Designing a nanobody against a Lachnospiraceae PqqD family protein

How do you grip a surface where acidic and amide side chains lie right beside hydrophobic ones? Covering the greasy groups is favorable, but every polar group that loses its water needs a new partner. That is the problem posed by this largely helical site on a PqqD family protein from Lachnospiraceae.

Here is the target: MKRYQLRYAAGTYWLSDTNPEGSVIPRPLELNETATEIWKMLEDGKKTEEIAEIFSEGNEGQKKEIQHDIEQFIDQLRQNNIDI

And here is the starting nanobody: QVQLQESGGGLVQAGGSLRLSCAASGRTLRYFVIGWFRQAPGKEREFVAAIEWYGGSTKYVDSVKGRFTISRDNSKNTVYLEMNSLKPEDTAVYYCGAILFYSGGPYDPDGYDYWGQGTQVTVSS

Co-folded model of the target and the binder:
Amino acid sequence: MKRYQLRYAAGTYWLSDTNPEGSVIPRPLELNETATEIWKMLEDGKKTEEIAEIFSEGNEGQKKEIQHDIEQFIDQLRQNNIDI
Amino acid sequence: QVQLQESGGGLVQAGGSLRLSCAASGRTLRYFVIGWFRQAPGKEREFVAAIEWYGGSTKYVDSVKGRFTISRDNSKNTVYLEMNSLKPEDTAVYYCGAILFYSGGPYDPDGYDYWGQGTQVTVSS
């Protein structure tokens, strides 16, 4: 069973830790739809550069900006105790 | 880079309506979340509404639900905030912001990467 589960509830997406360390269960993290797509690709083992290429659709200027945004998203997840 | 330009602010009597626009250039907003925030004098910038360009889902702060409507127009790369039943407490500078994705919701202005310069909304009693 995966440690992190993505669920749709109450009109939005939630990422939750189903096997947290310690006695306190962290609150689910609300994600936008684009973030859920990024999450699924990261779970599948795609590298940030590869994901940025998909979202840029061949526009090299946009690819670099998107890759930076994805790296910041990963940092936000780690700050919320989601290690991916 | 994304450049954002707000417009449509002004002076209006309580109970009146305004429509704000947030026009984007530089990049299409195809995958962005666009948020409206407002800042009254001496206060922090606070969340008002957000729309996800992809899928079109929307979120609102409770104090504006039923009065404000956020929408988008793909052909103009523009997001709108239709404000109805305006109250003096809605008086603020309104800013639009853009971010590609969030974790923990669209509510924190510190999470947004791009901002417009703001448009003043003043609601007189």

All structures are computed, and every verdict on binding is a prediction from the modelled interface, not a measurement. Numbering is sequential along each chain rather than by an antibody scheme. Target residues are labelled as such, and all others are the binder's.

At the start, CDR3 sets F101 against target A35, I38, D69, I70 and F73. CDR2 meets target N32 and E33, and CDR1 forms salt bridges with target E57 and E65. Each step modifies the running best, initially this design, and is kept only if it ranks higher.

1. We begin with Y102P in CDR3, and predicted binding is reduced. The tyrosine lies along target E30, L31 and N32, with a backbone hydrogen bond to that asparagine. With proline, the binder cannot be placed reliably. Proline lacks both the aromatic ring and the backbone NH, and it restricts the loop's shape, any of which could matter.

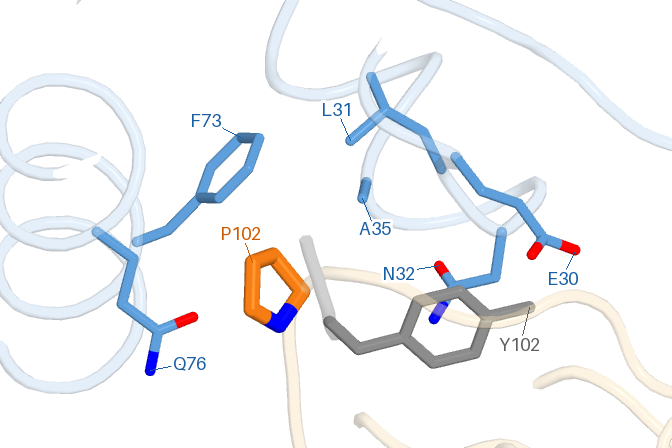
Y102P is shown near target E30, L31 and N32, with the old side chain gray, the new one orange and target residues blue. Only one of the repeated predictions is pictured each time, with dashes for its possible hydrogen bonds; the discussion ignores those that don't recur across predictions.

2. R27E/F101Y changes CDR1 and CDR3 together, and the design ranks far lower. R27 loses the positive charge that pairs with target E65, while F101 acquires a hydroxyl in mostly hydrophobic surroundings. No dependable arrangement emerges. Charge repulsion and a buried polar group are both plausible causes, but we cannot separate them.

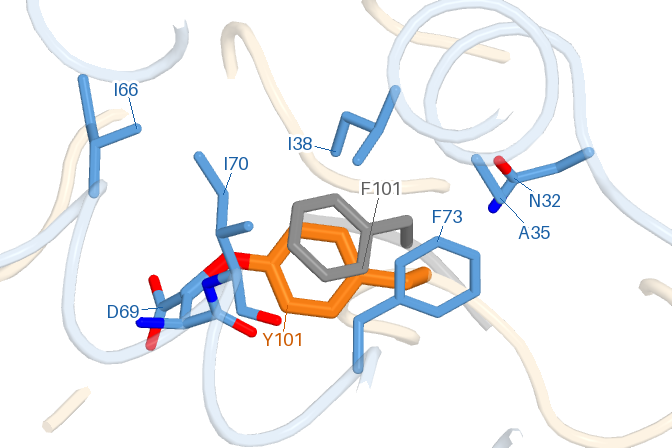
F101Y is shown among target A35, I38, I70 and F73.

3. With F101T/Y102R, the modelled interface deteriorates. Two neighboring rings disappear, one from the patch around target I38 and F73, the other from beside target L31, and the binder's position becomes uncertain. A small threonine and a flexible, charged arginine probably replace that packing poorly.

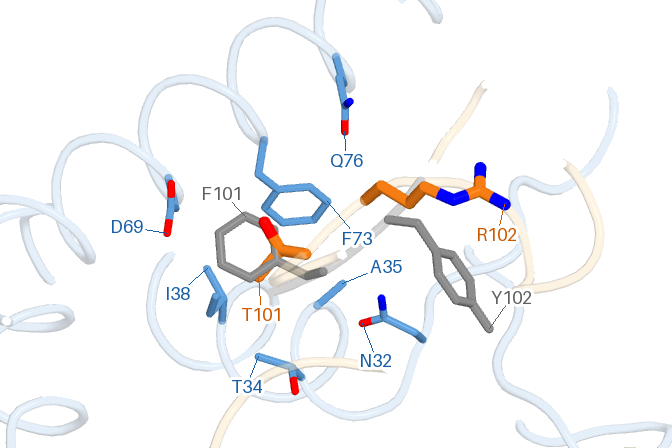
F101T/Y102R appears with target N32, I38, D69 and F73.

4. Next comes G55S/L100R, and predicted binding is improved. In CDR2, S55 rests against target E33, which glycine only grazes. In CDR3, R100 gives up leucine's backbone hydrogen bond to target N32, but keeps the contact with target D69 and adds a salt bridge to it. That charge pairing is an attractive explanation, although neither substitution is tested alone. The binder also shifts: T28 engages target Q62 and R30 reaches target F55, while Q1, Y31 and V33 lose contacts with target E65, T34 and N32, respectively. Both substitutions enter the running best.

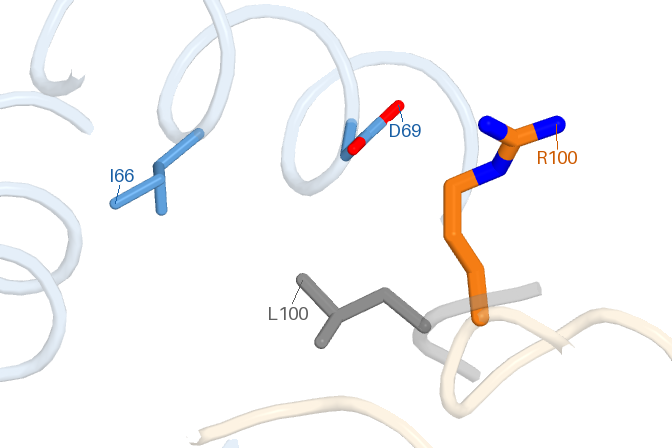
L100R is shown beside target I66 and D69.

5. E52D/Y54G, both in CDR2, sharply decreases predicted affinity. In the running best, E52 hydrogen bonds to the backbone of target E33 and T34 and to that threonine's side chain, while Y54 covers target T34, E37 and F55. The variant has no trustworthy placement. Aspartate may be too short for those bonds, and glycine offers nothing in place of the ring.

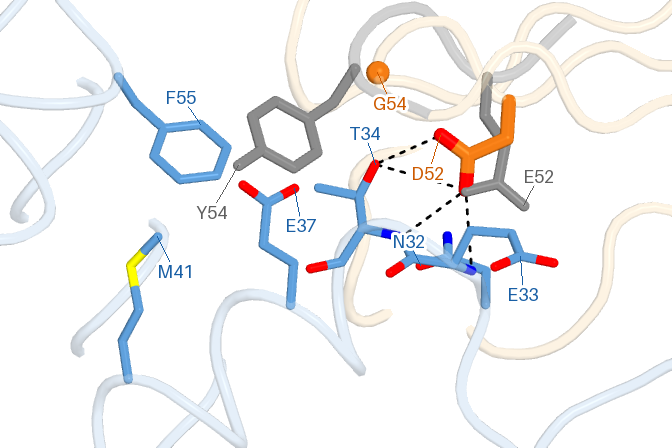
E52D/Y54G is shown facing target E33, T34, E37 and F55.

6. T28V in CDR1 leaves predicted binding essentially unchanged. Valine keeps the backbone hydrogen bond to target Q62, though it loses the packing there. The two side chains have similar branched shapes, so the threonine hydroxyl seems dispensable. The running best retains T28.

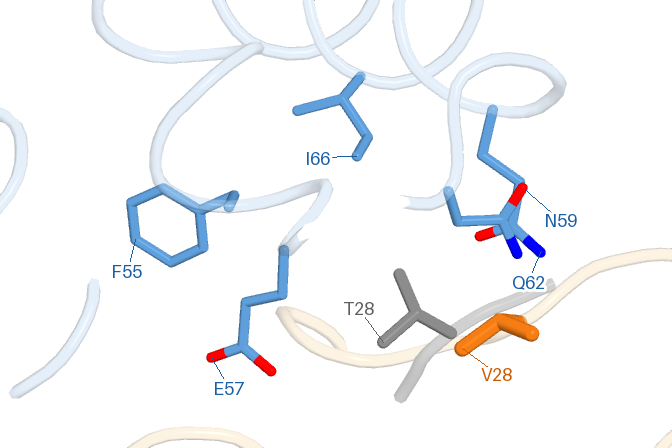
T28V appears near target F55, Q62 and I66.

7. Now take E52Q, which ranks lower. Glutamine hydrogen bonds to target N32 and T34, but loses glutamate's bonds to the target backbone. Y102 also loses contacts with target D69, Q72 and Q76. A carboxylate is well suited to exposed backbone NH groups at the start of a helix, which may explain why an acid is preferred even beside target E33.

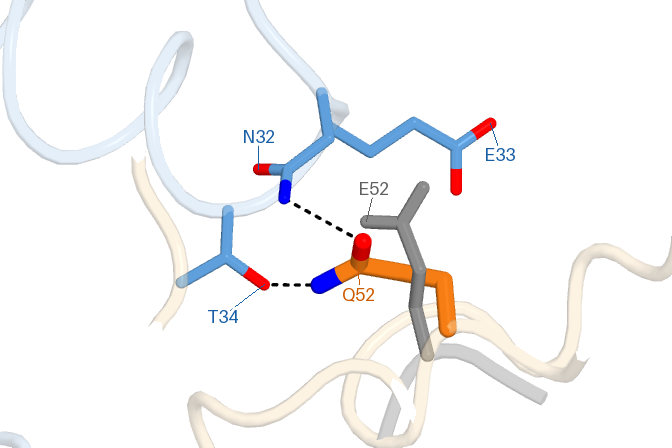
E52Q is shown with target N32, E33 and T34.

8. Under G26Y/R100S, predicted affinity decreases. G26 in CDR1 only brushes target Q62, and tyrosine finds no lasting contact. S100 scarcely reaches target D69, so the salt bridge is gone. That loss is the more visible explanation, though replacing a flexible glycine could carry its own cost.

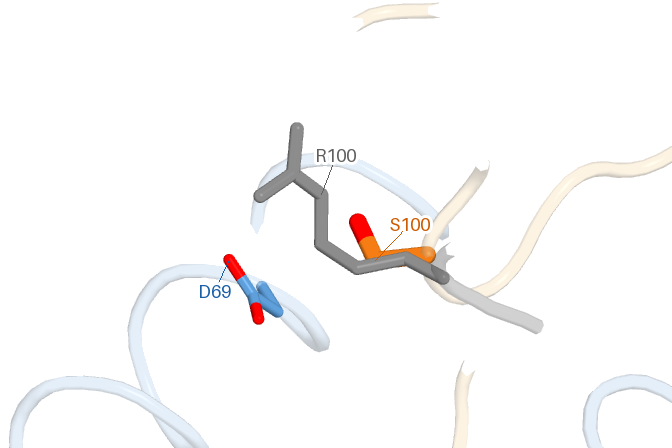
R100S is shown opposite target D69.

9. F101L/Y102M exchanges both CDR3 rings for nonaromatic hydrophobic side chains, and predicted binding is reduced. L101 still occupies the hydrophobic patch, but lacks the backbone hydrogen bond that F101 makes to target N32. Y102, in the running best, lies against target D69, Q72 and F73 and hydrogen bonds to target D69 and Q76, whereas methionine makes only glancing contacts. Hydrophobicity alone appears insufficient for this pair.

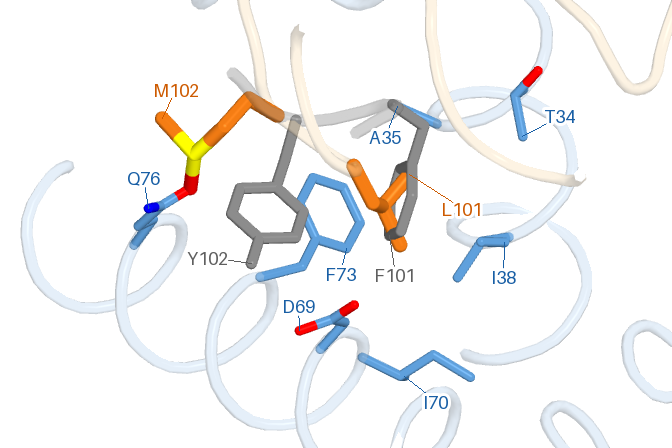
F101L/Y102M appears among target I38, D69, F73 and Q76.

10. With T28V/Y102S, the modelled interface deteriorates markedly. V28 touches target Q62 without the backbone hydrogen bond. S102 loses tyrosine's hold on the helix and merely skims target L31, N32 and A35, and F101 loses its bond to target N32. Because T28V alone is neutral, suspicion falls on Y102S, although the two could interact.

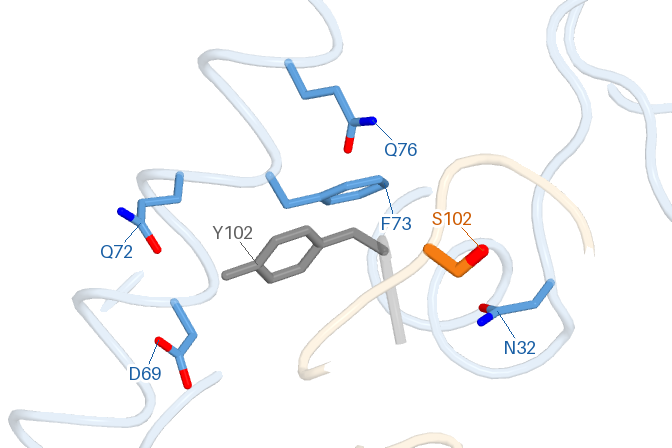
Y102S is shown near target D69, Q72, F73 and Q76.

11. Y102Q on its own ranks lower. Glutamine can form hydrogen bonds, yet here it makes only faint contacts and reproduces neither tyrosine's bond to target D69 nor its packing on target F73. Again F101 loses its bond to target N32, suggesting that the ring at 102 also helps position its neighbor.

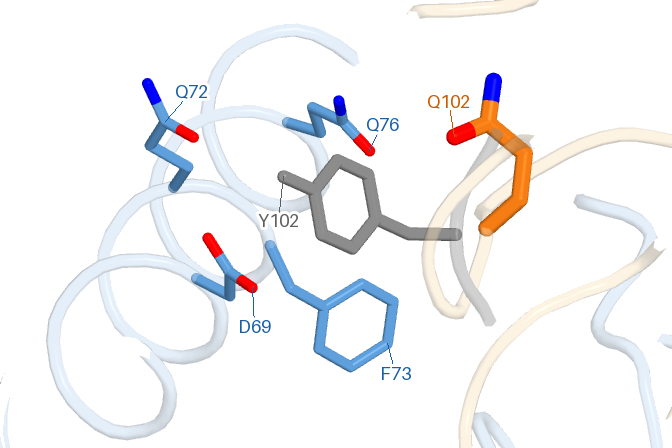
Y102Q appears beside target D69, Q72, F73 and Q76.

12. For E52D/Y102E, predicted binding is reduced. D52 bonds to target N32 but no longer to target E33 or T34. E102 leaves the helix for a backbone pairing with target N32, bringing its charge close to target E30. K59 gains a salt bridge to that same acid, but Y54 slips off target E37 and F55. Shorter reach, lost packing and repulsion may all contribute.

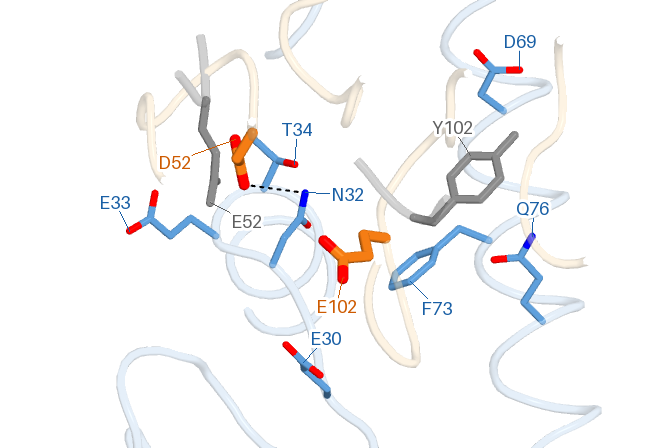
E52D/Y102E is shown with target E30, N32, T34 and D69.

13. E52K/Y54H returns us to CDR2, and the design ranks far lower. Lysine cannot accept the hydrogen bonds that glutamate takes from target E33 and T34, and histidine offers target E37 and F55 a smaller, more polar ring. This is chemical inference only, since the modelled arrangement is too uncertain to read.

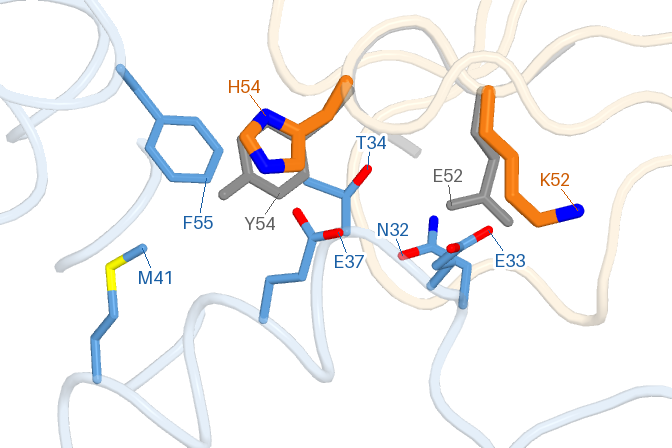
E52K/Y54H appears near target E33, T34, E37 and F55.

14. After T28Q, predicted affinity decreases steeply. Glutamine still touches target Q62 but loses the backbone hydrogen bond. Elsewhere, Y31, Y54 and Y102 lose contacts with target F55, E37 and Q76, respectively. Since valine is tolerated, the longer side chain may be disturbing how the whole binder sits.

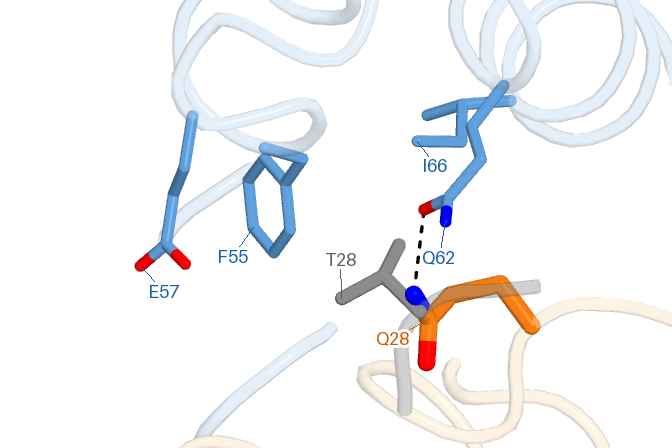
T28Q is shown with target F55, E57, Q62 and I66.

15. F101L, now by itself, reduces predicted binding. Leucine stays against target I38 and F73, but gives up target T34 and A35 and the backbone bond to target N32. Next door, Y102 loses contacts with target D69, Q72 and Q76. The two rings appear to support each other's placement.

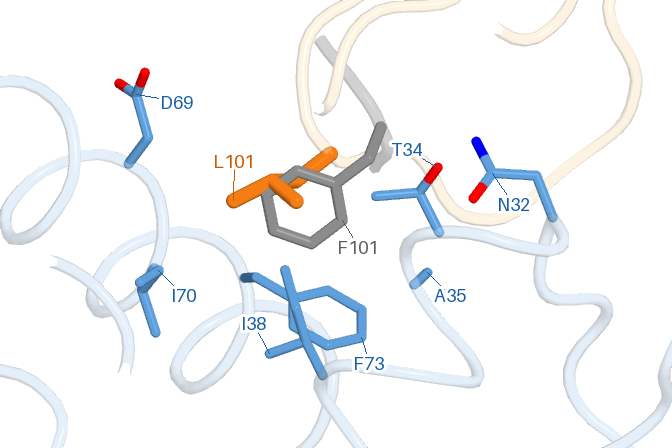
F101L appears among target T34, A35, I38 and F73.

16. With R100Y, the modelled interface deteriorates greatly. Tyrosine lies against target I66 and D69 and makes a backbone hydrogen bond to target N32, but cannot keep the salt bridge. The binder shifts, T28 loses its bond to target Q62, and R30 loses its packing with target F55 and E57. The added packing apparently does not repay the lost charge and the disturbance to CDR1.

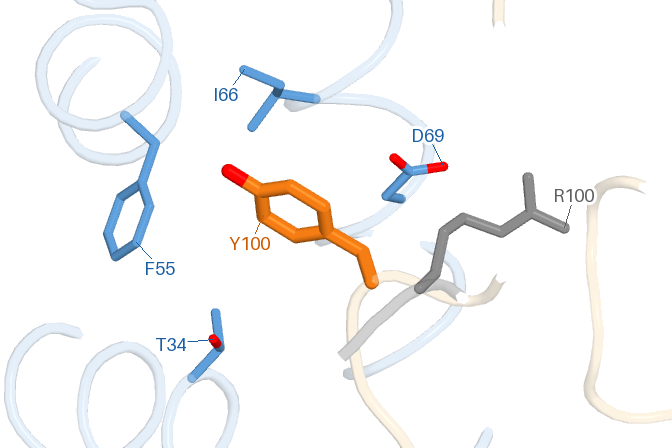
R100Y is shown near target T34, F55, I66 and D69.

17. With Y31L in CDR1, predicted affinity increases greatly. Tyrosine contacts target F55, I66 and D69, hydrogen bonding to the aspartate. Leucine gives up that bond and settles among target I38, F55 and I66, a hydrophobic cluster that probably suits a compact, nonpolar side chain better. Around it, T28 moves its backbone bond from target Q62 to target E65, R30 trades packing on target F55 for target I66, and R27 loses its salt bridge to target E65. The substitution is kept.

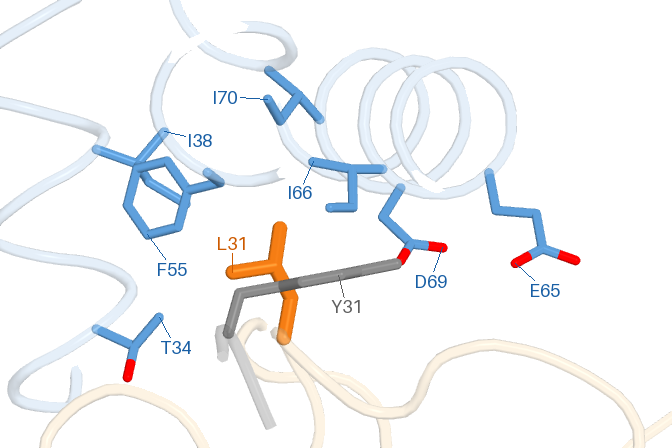
Y31L is shown among target I38, F55, I66 and D69.

The best design overall is therefore Y31L/G55S/L100R. It ranks far higher than the start, and its interface is predicted with confidence.

Here is its sequence: QVQLQESGGGLVQAGGSLRLSCAASGRTLRLFVIGWFRQAPGKEREFVAAIEWYSGSTKYVDSVKGRFTISRDNSKNTVYLEMNSLKPEDTAVYYCGAIRFYSGGPYDPDGYDYWGQGTQVTVSS

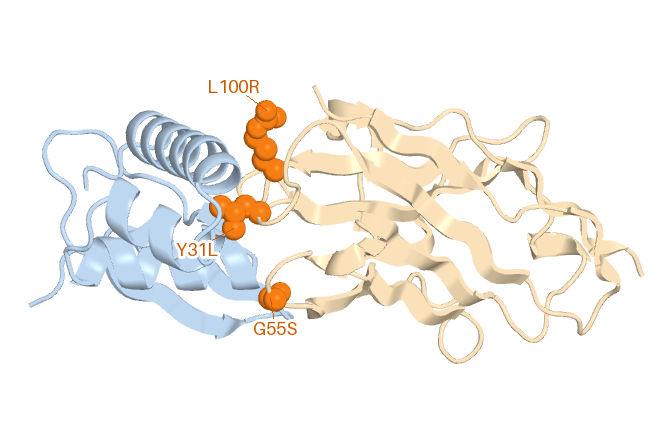
The whole final complex is shown with the target pale blue, the binder pale orange and the side chains from Y31L/G55S/L100R as orange spheres.

So what does this target want? The predictions favor hydrophobic side chains of particular shapes: leucine at 31 against target I38, F55 and I66, phenylalanine at 101 against target A35, I38 and F73, and tyrosine at 102 along target Q72, F73 and Q76. Y54 covers target T34, E37 and F55, though its contribution is never isolated.

Around that core, they favor glutamate at 52 to meet the backbone of target E33 and T34, a small branched residue at 28, and arginines near the target's acids. Arginine is the preferred residue tried at 100, with one caution: in the final model it is R27 that pairs with target D69, and R30 with target E57, while neither R100 nor S55 is among the main contacts.

The predictions argue against removing the rings at 101 and 102, neutralizing E52, or placing glutamine at 28 or tyrosine at 100. They also suggest that a hydrogen bond can be worth giving up when a nonpolar side chain fits its surroundings better.